A minibinder against a bacterial response regulatory domain

The site posed a problem of mixed chemistry: a helical face where acidic side chains lay among leucines and a phenylalanine, beside a loop bearing prolines and an arginine. A binder had to cover the nonpolar patches without stranding the charges around them. The target was a response regulatory domain-containing protein from candidate-phyla bacteria, and the binder had 63 residues. All structures and binding changes here came from computational prediction, not from experiment.

Target: MRATPLAGVRILLVDDDELVRDSLQEFFVECGAVVVAAASARAGLKAFTQAPPDVLVSDLRMPPGEDGFWLIAAVRALRPEQGGEVPAVAVTGDVIAASQAMAAGFHAVHGKPPRLPDLAALVARLAGVA

Starting binder: MTDEEIVERFPTEEQKIEARVLVRMIRRFPVTFEQAEYFFLKLFPDSEFDSGTIRRIYDAVRR

Co-folded model of the target and the binder:
Amino acid sequence: MRATPLAGVRILLVDDDELVRDSLQEFFVECGAVVVAAASARAGLKAFTQAPPDVLVSDLRMPPGEDGFWLIAAVRALRPEQGGEVPAVAVTGDVIAASQAMAAGFHAVHGKPPRLPDLAALVARLAGVA
Amino acid sequence: MTDEEIVERFPTEEQKIEARVLVRMIRRFPVTFEQAEYFFLKLFPDSEFDSGTIRRIYDAVRR
Repeated sequence: MRATPLAGVRILLVDDDELVRDSLQEFFVECGAVVVAAASARAGLKAFTQAPPDVLVSDLRMPPGEDGFWLIAAVRALRPEQGGEVPAVAVTGDVIAASQAMAAGFHAVHGKPPRLPDLAALVARLAGVA
Repeated sequence: MTDEEIVERFPTEEQKIEARVLVRMIRRFPVTFEQAEYFFLKLFPDSEFDSGTIRRIYDAVRR
């Protein structure tokens, strides 16, 4: 059993649902990650540009306002040295949005609420620590 | 019982992490036992915590 499977992995977590966001943040921190959390796509982009993460974990639907599709499009427009190629995981309960996420630039999609052990394993793999 | 005392009763690191997430959820949000159990098992579907264990944690936090 790994004690800290995400030790030192920098995660930007974007989700407008406070309970889900808080639960994911606590779990990732307990796994050893360094987490920055944002409650909206615009706050997420601001945090991203201030300190690009190792992995982006973002909700797809964050009404009202910009959504996870807007966020990933903005991120992918950045240069590689600004994090434009960051590994990204979408989290959503919307089946239709999930079918579009890979084309939009996400590397994987998880349901909402996500199965946390599975999500941690994926994040570790994408960050190159598993 | 403190949150740390609750968590430290569980033998494995996986169970301690699960307990920490659950304790924090109950402490920070106005969830009923049924809501807490539902969300917890969605997050950790393979957890060995049964309803009785989740209830004991819930009651210890909420008293």

Each variant was built on the running best and compared with it. Swaps always refer to the binder.

1. M25K changed a helix 2 methionine that lay against target L19. The swap was computed to be strongly unfavorable, and no reliable binding pose emerged. Lysine has a similar reach, but its charged tip was probably a poor partner for the leucine.

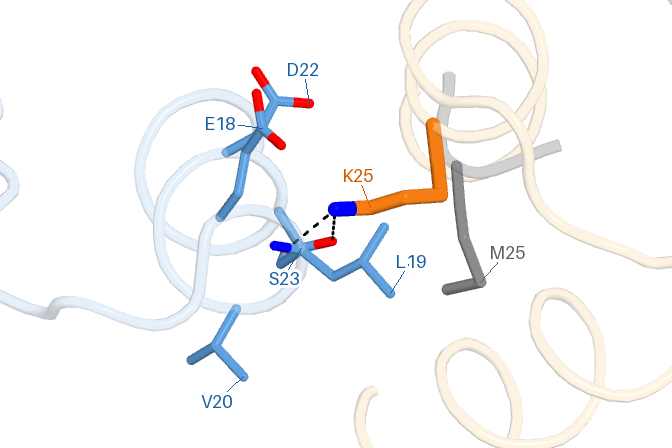
M25K near target L19, D22 and S23, with the old side chain gray, the new one orange and target residues blue. Each close-up shows one of several predicted models, with close polar atoms joined by dashes; the text goes by what most predictions agree on, which may be fewer bonds.

2. F29G removed a loop phenylalanine that rested on target E18, L19 and D22. The computed effect was very unfavorable, leaving the binder's placement uncertain. Glycine offered nothing to replace the ring and may also have loosened the loop.

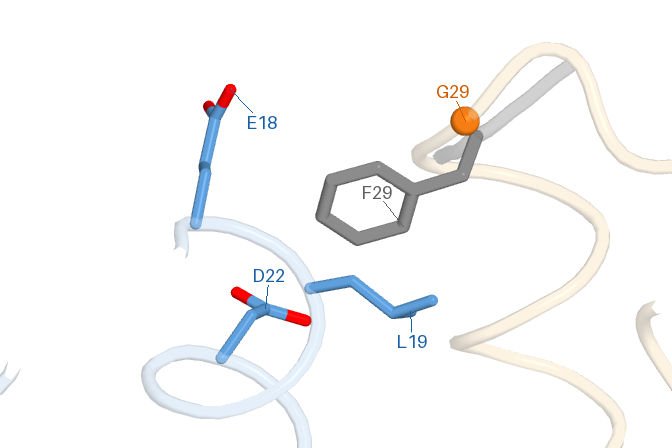
F29G overlaid on the earlier pose, with target E18, L19 and D22.

3. K42L replaced a helix 3 lysine that touched target P113. This was computed to be unfavorable. Leucine still met P113, while binder L43 gained target P114 and binder E14 lost target M1. A nonpolar residue beside proline seemed reasonable, and these contacts did not clearly explain the decline.

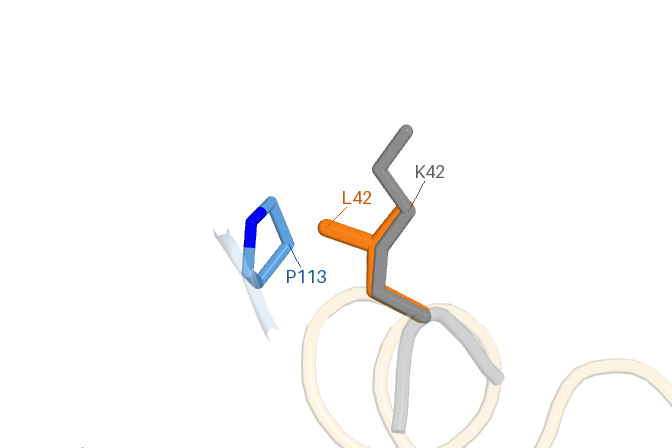
K42L beside target P113.

4. F29M put a flexible, nonpolar chain in place of the ring on target E18, L19 and D22. The prediction was sharply unfavorable, with no dependable pose. Hydrophobicity alone apparently did not substitute for the ring's flat, rigid shape.

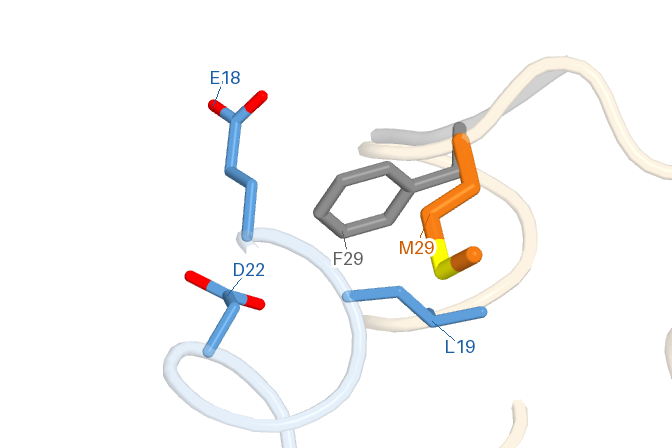
F29M overlaid on the earlier pose, with target E18, L19 and D22.

5. I17L exchanged a helix 2 isoleucine, seated against target F27 and E30, for its isomer. The exchange was computed to be unfavorable. Leucine reached the same two residues, so the cost may have lain in finer details of fit, such as where the chain branched.

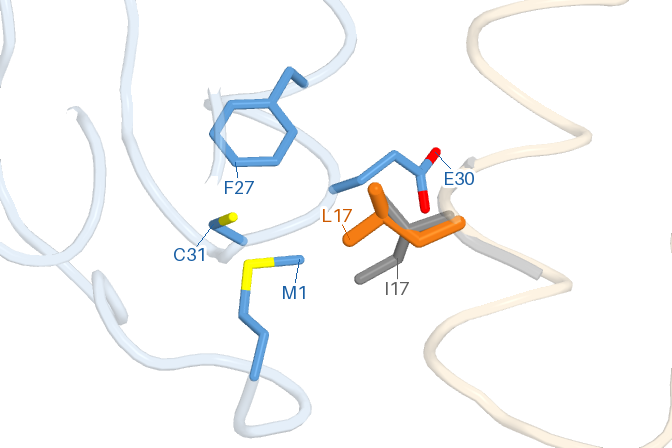
I17L near target F27, E30 and C31.

6. K42I placed isoleucine where lysine met target P113. It was computed to be highly unfavorable, and the complex could not be modelled with confidence. Both branched, nonpolar replacements had now lost ground, suggesting that lysine's flexibility or charge mattered.

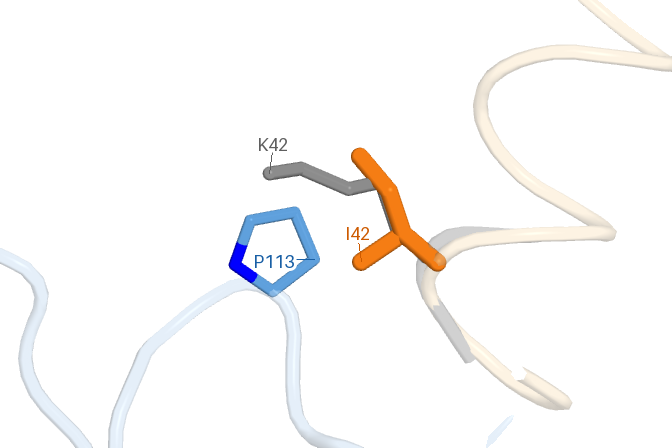
K42I beside target P113.

7. F29R brought a positive charge to the phenylalanine's place on target E18, L19 and D22. Its computed effect was strongly unfavorable, and no trustworthy pose resulted. Despite the two nearby acids, a long cationic chain seemed unable to stand in for a compact ring.

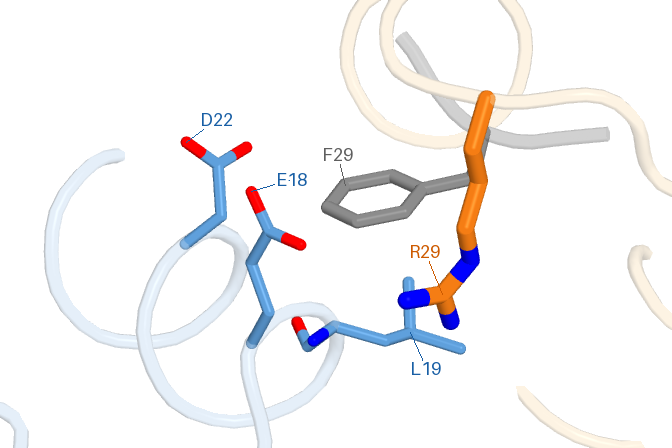
F29R overlaid on the earlier pose, with target E18, L19 and D22.

8. E13Q+R20G+F44W changed three positions. In helix 2, E13 had no lasting target contact and R20 formed a salt bridge with target E30; loop residue F44 nestled against target F27, L116 and P117. The combination was computed to be very unfavorable and gave no settled pose. Loss of the bridge, a helix weakened by glycine or crowding by tryptophan could each have contributed, but none was isolated.

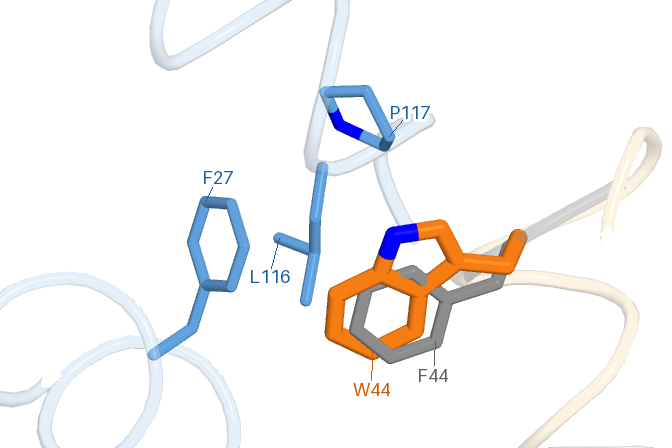
F44W overlaid on the earlier pose, with target F27, L116 and P117.

9. I17F set an aromatic ring where isoleucine touched target F27 and E30. The computed result was heavily unfavorable, with the binding arrangement left in doubt. Together with I17L, this suggested a space fitted to isoleucine, with little room for a ring.

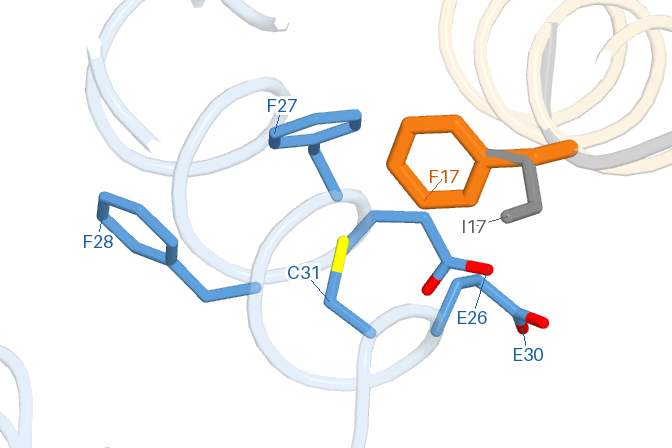
I17F overlaid on the earlier pose, with target E26, F27 and E30.

10. F29H substituted a smaller, polar ring for the phenyl group on target E18, L19 and D22. The swap was computed to be favorable and became the running best. Histidine kept all three contacts and added a hydrogen bond to D22. Unlike glycine, methionine or arginine, it preserved an aromatic ring, and its nitrogen probably suited this acidic edge better than phenylalanine's hydrocarbon rim.

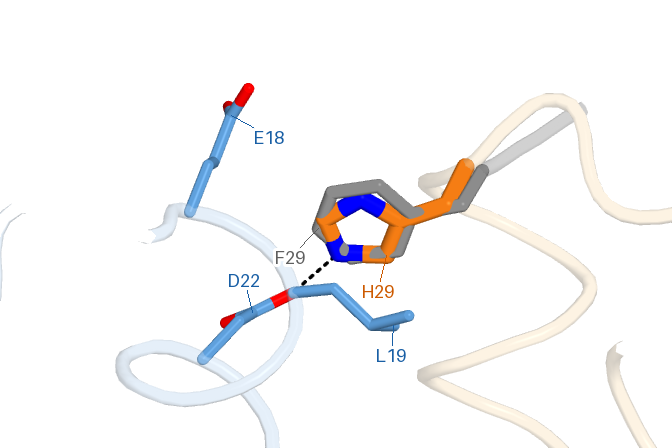
F29H with target E18, L19 and D22.

11. V31L lengthened a loop valine that only grazed target L19. The change was computed to be about neutral and was not kept. Leucine made fuller contact with L19, but that extra packing brought no evident predicted gain.

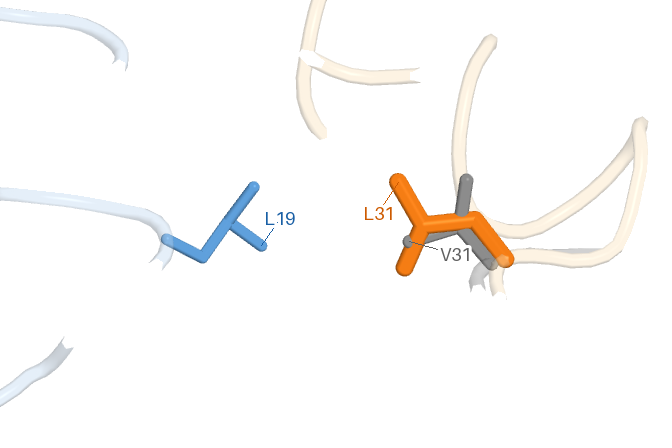
V31L beside target L19.

12. R20K replaced the arginine that lay against target E30 and formed a salt bridge with it. The prediction was favorable, and the swap joined F29H in the running best. Lysine retained both the packing and the bridge. Its smaller charged group may have fitted more easily, though the contacts did not explain the gain.

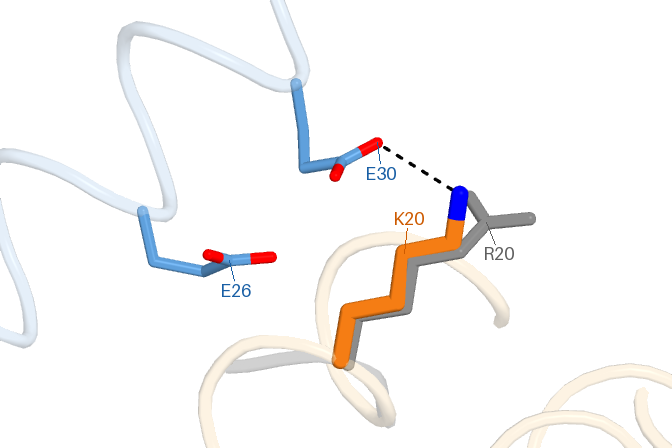
R20K near target E26 and E30.

13. E14D+E18Q+Y38T altered three residues away from the main interface. Binder E14 brushed target M1, while binder E18, also in helix 2, and Y38 in helix 3 had no persistent target contact. The set was computed to be favorable, and all three swaps were carried forward. None of the new side chains steadily touched the target. An indirect effect on the binder's fold or charge was possible, but no single swap could be credited.

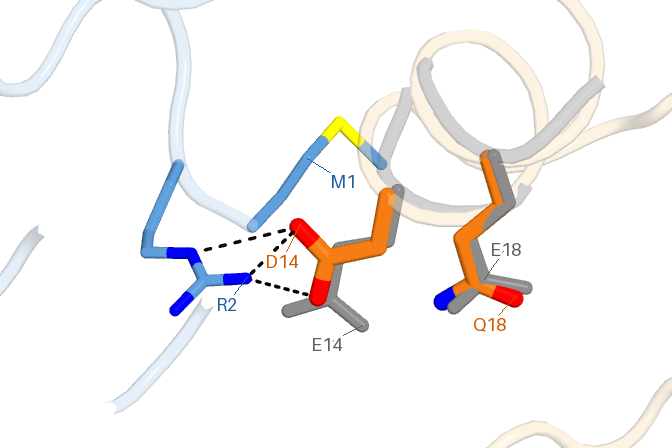
E14D and E18Q near target M1 and R2.

14. E13P introduced proline at a helix 2 glutamate that by then lightly touched target A3. The computed outcome was essentially unchanged, so the running best stood. Proline made no regular target contact. It often disrupts helices, but was probably tolerated this close to the start of one.

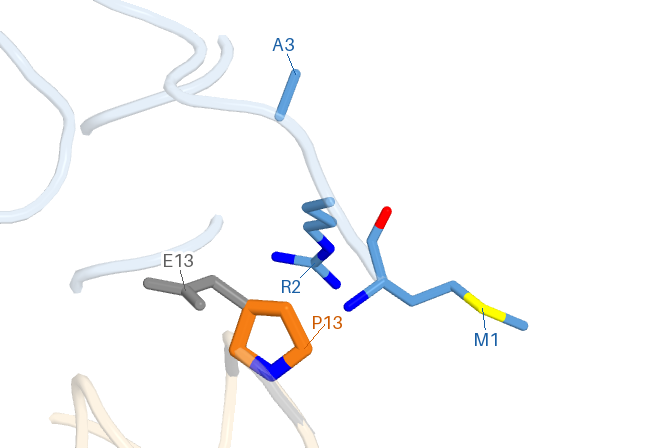
E13P near target M1, R2 and A3.

15. P45K replaced a loop proline that rested on target R115. This was computed to be unfavorable. Lysine still touched R115, and binder L43 picked up target P114, but two positive charges now sat close together. Their repulsion was a likely cause, perhaps along with a less rigid loop.

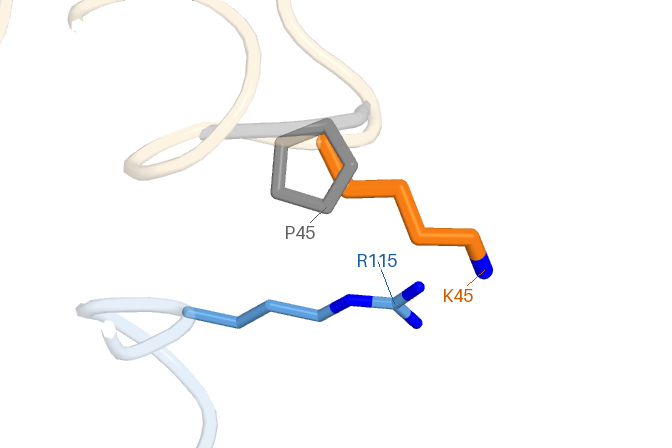
P45K beside target R115.

16. F39W enlarged a helix 3 phenylalanine that in the running best contacted target L19, V20 and P113. The larger ring was computed to be unfavorable. It kept all three partners and hydrogen-bonded to target S23, and binder L43 again reached target P114. The added bulk may have disturbed the fit by more than the hydrogen bond repaid.

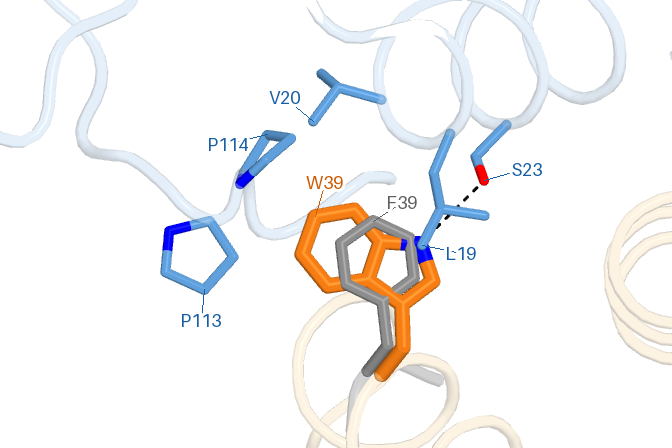
F39W among target L19, V20, S23, P113 and P114.

17. E13K+F39Q+K42P changed the glutamate skimming target A3, the ring on target L19, V20 and P113, and the lysine on target P113. Together the swaps were computed to be strongly unfavorable. Binder K13 made only faint contact with target M1, R2 and T4, and Q39 held only L19. Binder P42 still met P113, and L43 gained target P114. Lost ring packing and a proline within helix 3 were both plausible causes, which this variant could not separate.

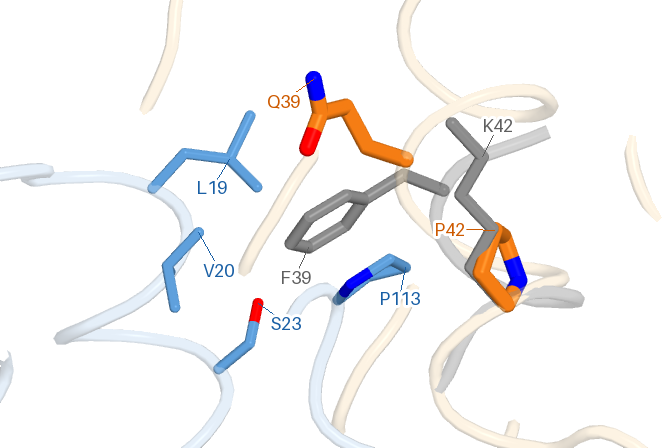
F39Q and K42P near target L19, V20, S23 and P113.

18. L43K replaced a helix 3 leucine that both leaned on target L116 and shared a backbone-to-backbone hydrogen bond with it. The computed effect was severely unfavorable, and no credible pose was found. Lysine could in principle make the same backbone bond, so the likelier problem was a charge in nonpolar surroundings.

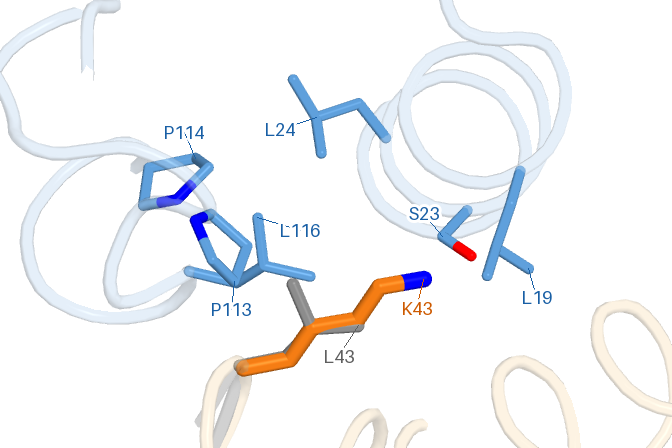
L43K overlaid on the earlier pose, with target L19, L24, P114 and L116.

19. F39T put a small polar residue in place of the ring on target L19, V20 and P113. It was computed to be very unfavorable. Threonine kept only L19, and new contacts from binder V31 to target L19 and binder L43 to target P114 did not compensate. With tryptophan also worse, this patch appeared to suit a ring of phenylalanine's size.

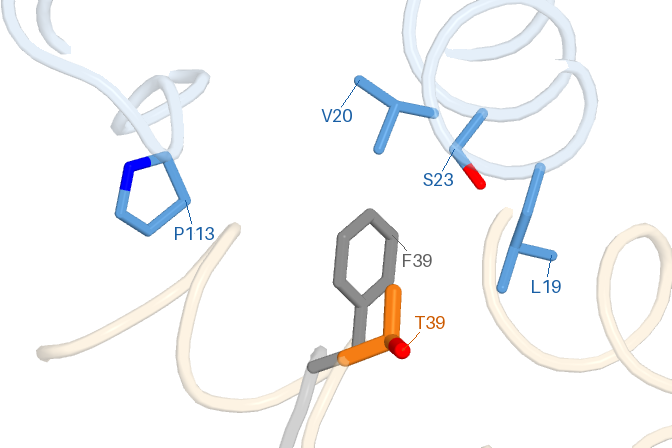
F39T near target L19, V20, S23 and P113.

The overall best was variant 13, carrying E14D+E18Q+R20K+F29H+Y38T. Its interface was modelled with confidence, and its predicted binding was far more favorable than that of the start.

Final binder: MTDEEIVERFPTEDQKIQAKVLVRMIRRHPVTFEQAETFFLKLFPDSEFDSGTIRRIYDAVRR

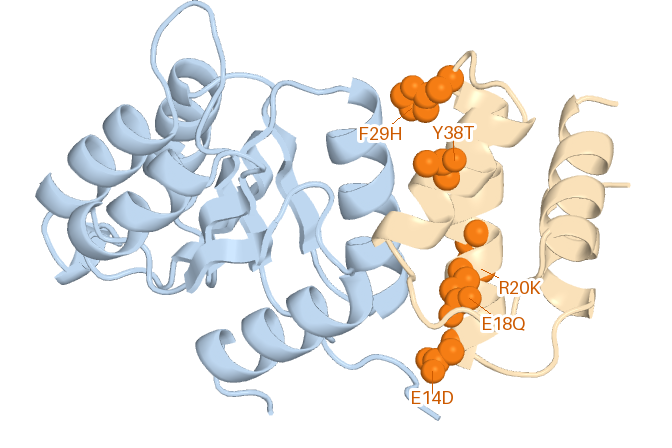
The final complex, with the target pale blue, the binder pale orange and the changed side chains as orange spheres.

The predictions favored a closely fitted nonpolar center: binder I17 against target F27, M25 on target L19, F39 across target L19, V20 and P113, and L43 on target L116 with its backbone hydrogen bond. Binder V21 and F44 also covered target F27, though neither was tested alone.

Around that center, they favored polar partners for the target's acids: lysine at binder position 20 for target E30, and histidine at 29, combining a ring with a hydrogen bond to target D22. Binder R24 bridged to target D22 and E26, and R28 to D22, but these were never varied. Along the target's loop, lysine at binder position 42 and proline at 45 fared better than their replacements.

The predictions argued against lysine at binder positions 25 and 43, a positive charge at 45 beside target R115, loss of the ring at 29 or 39, larger rings at 17 or 39, and branched nonpolar residues at 42. Extra contacts alone were no guide: side chains of the right shape and charge mattered more to predicted binding.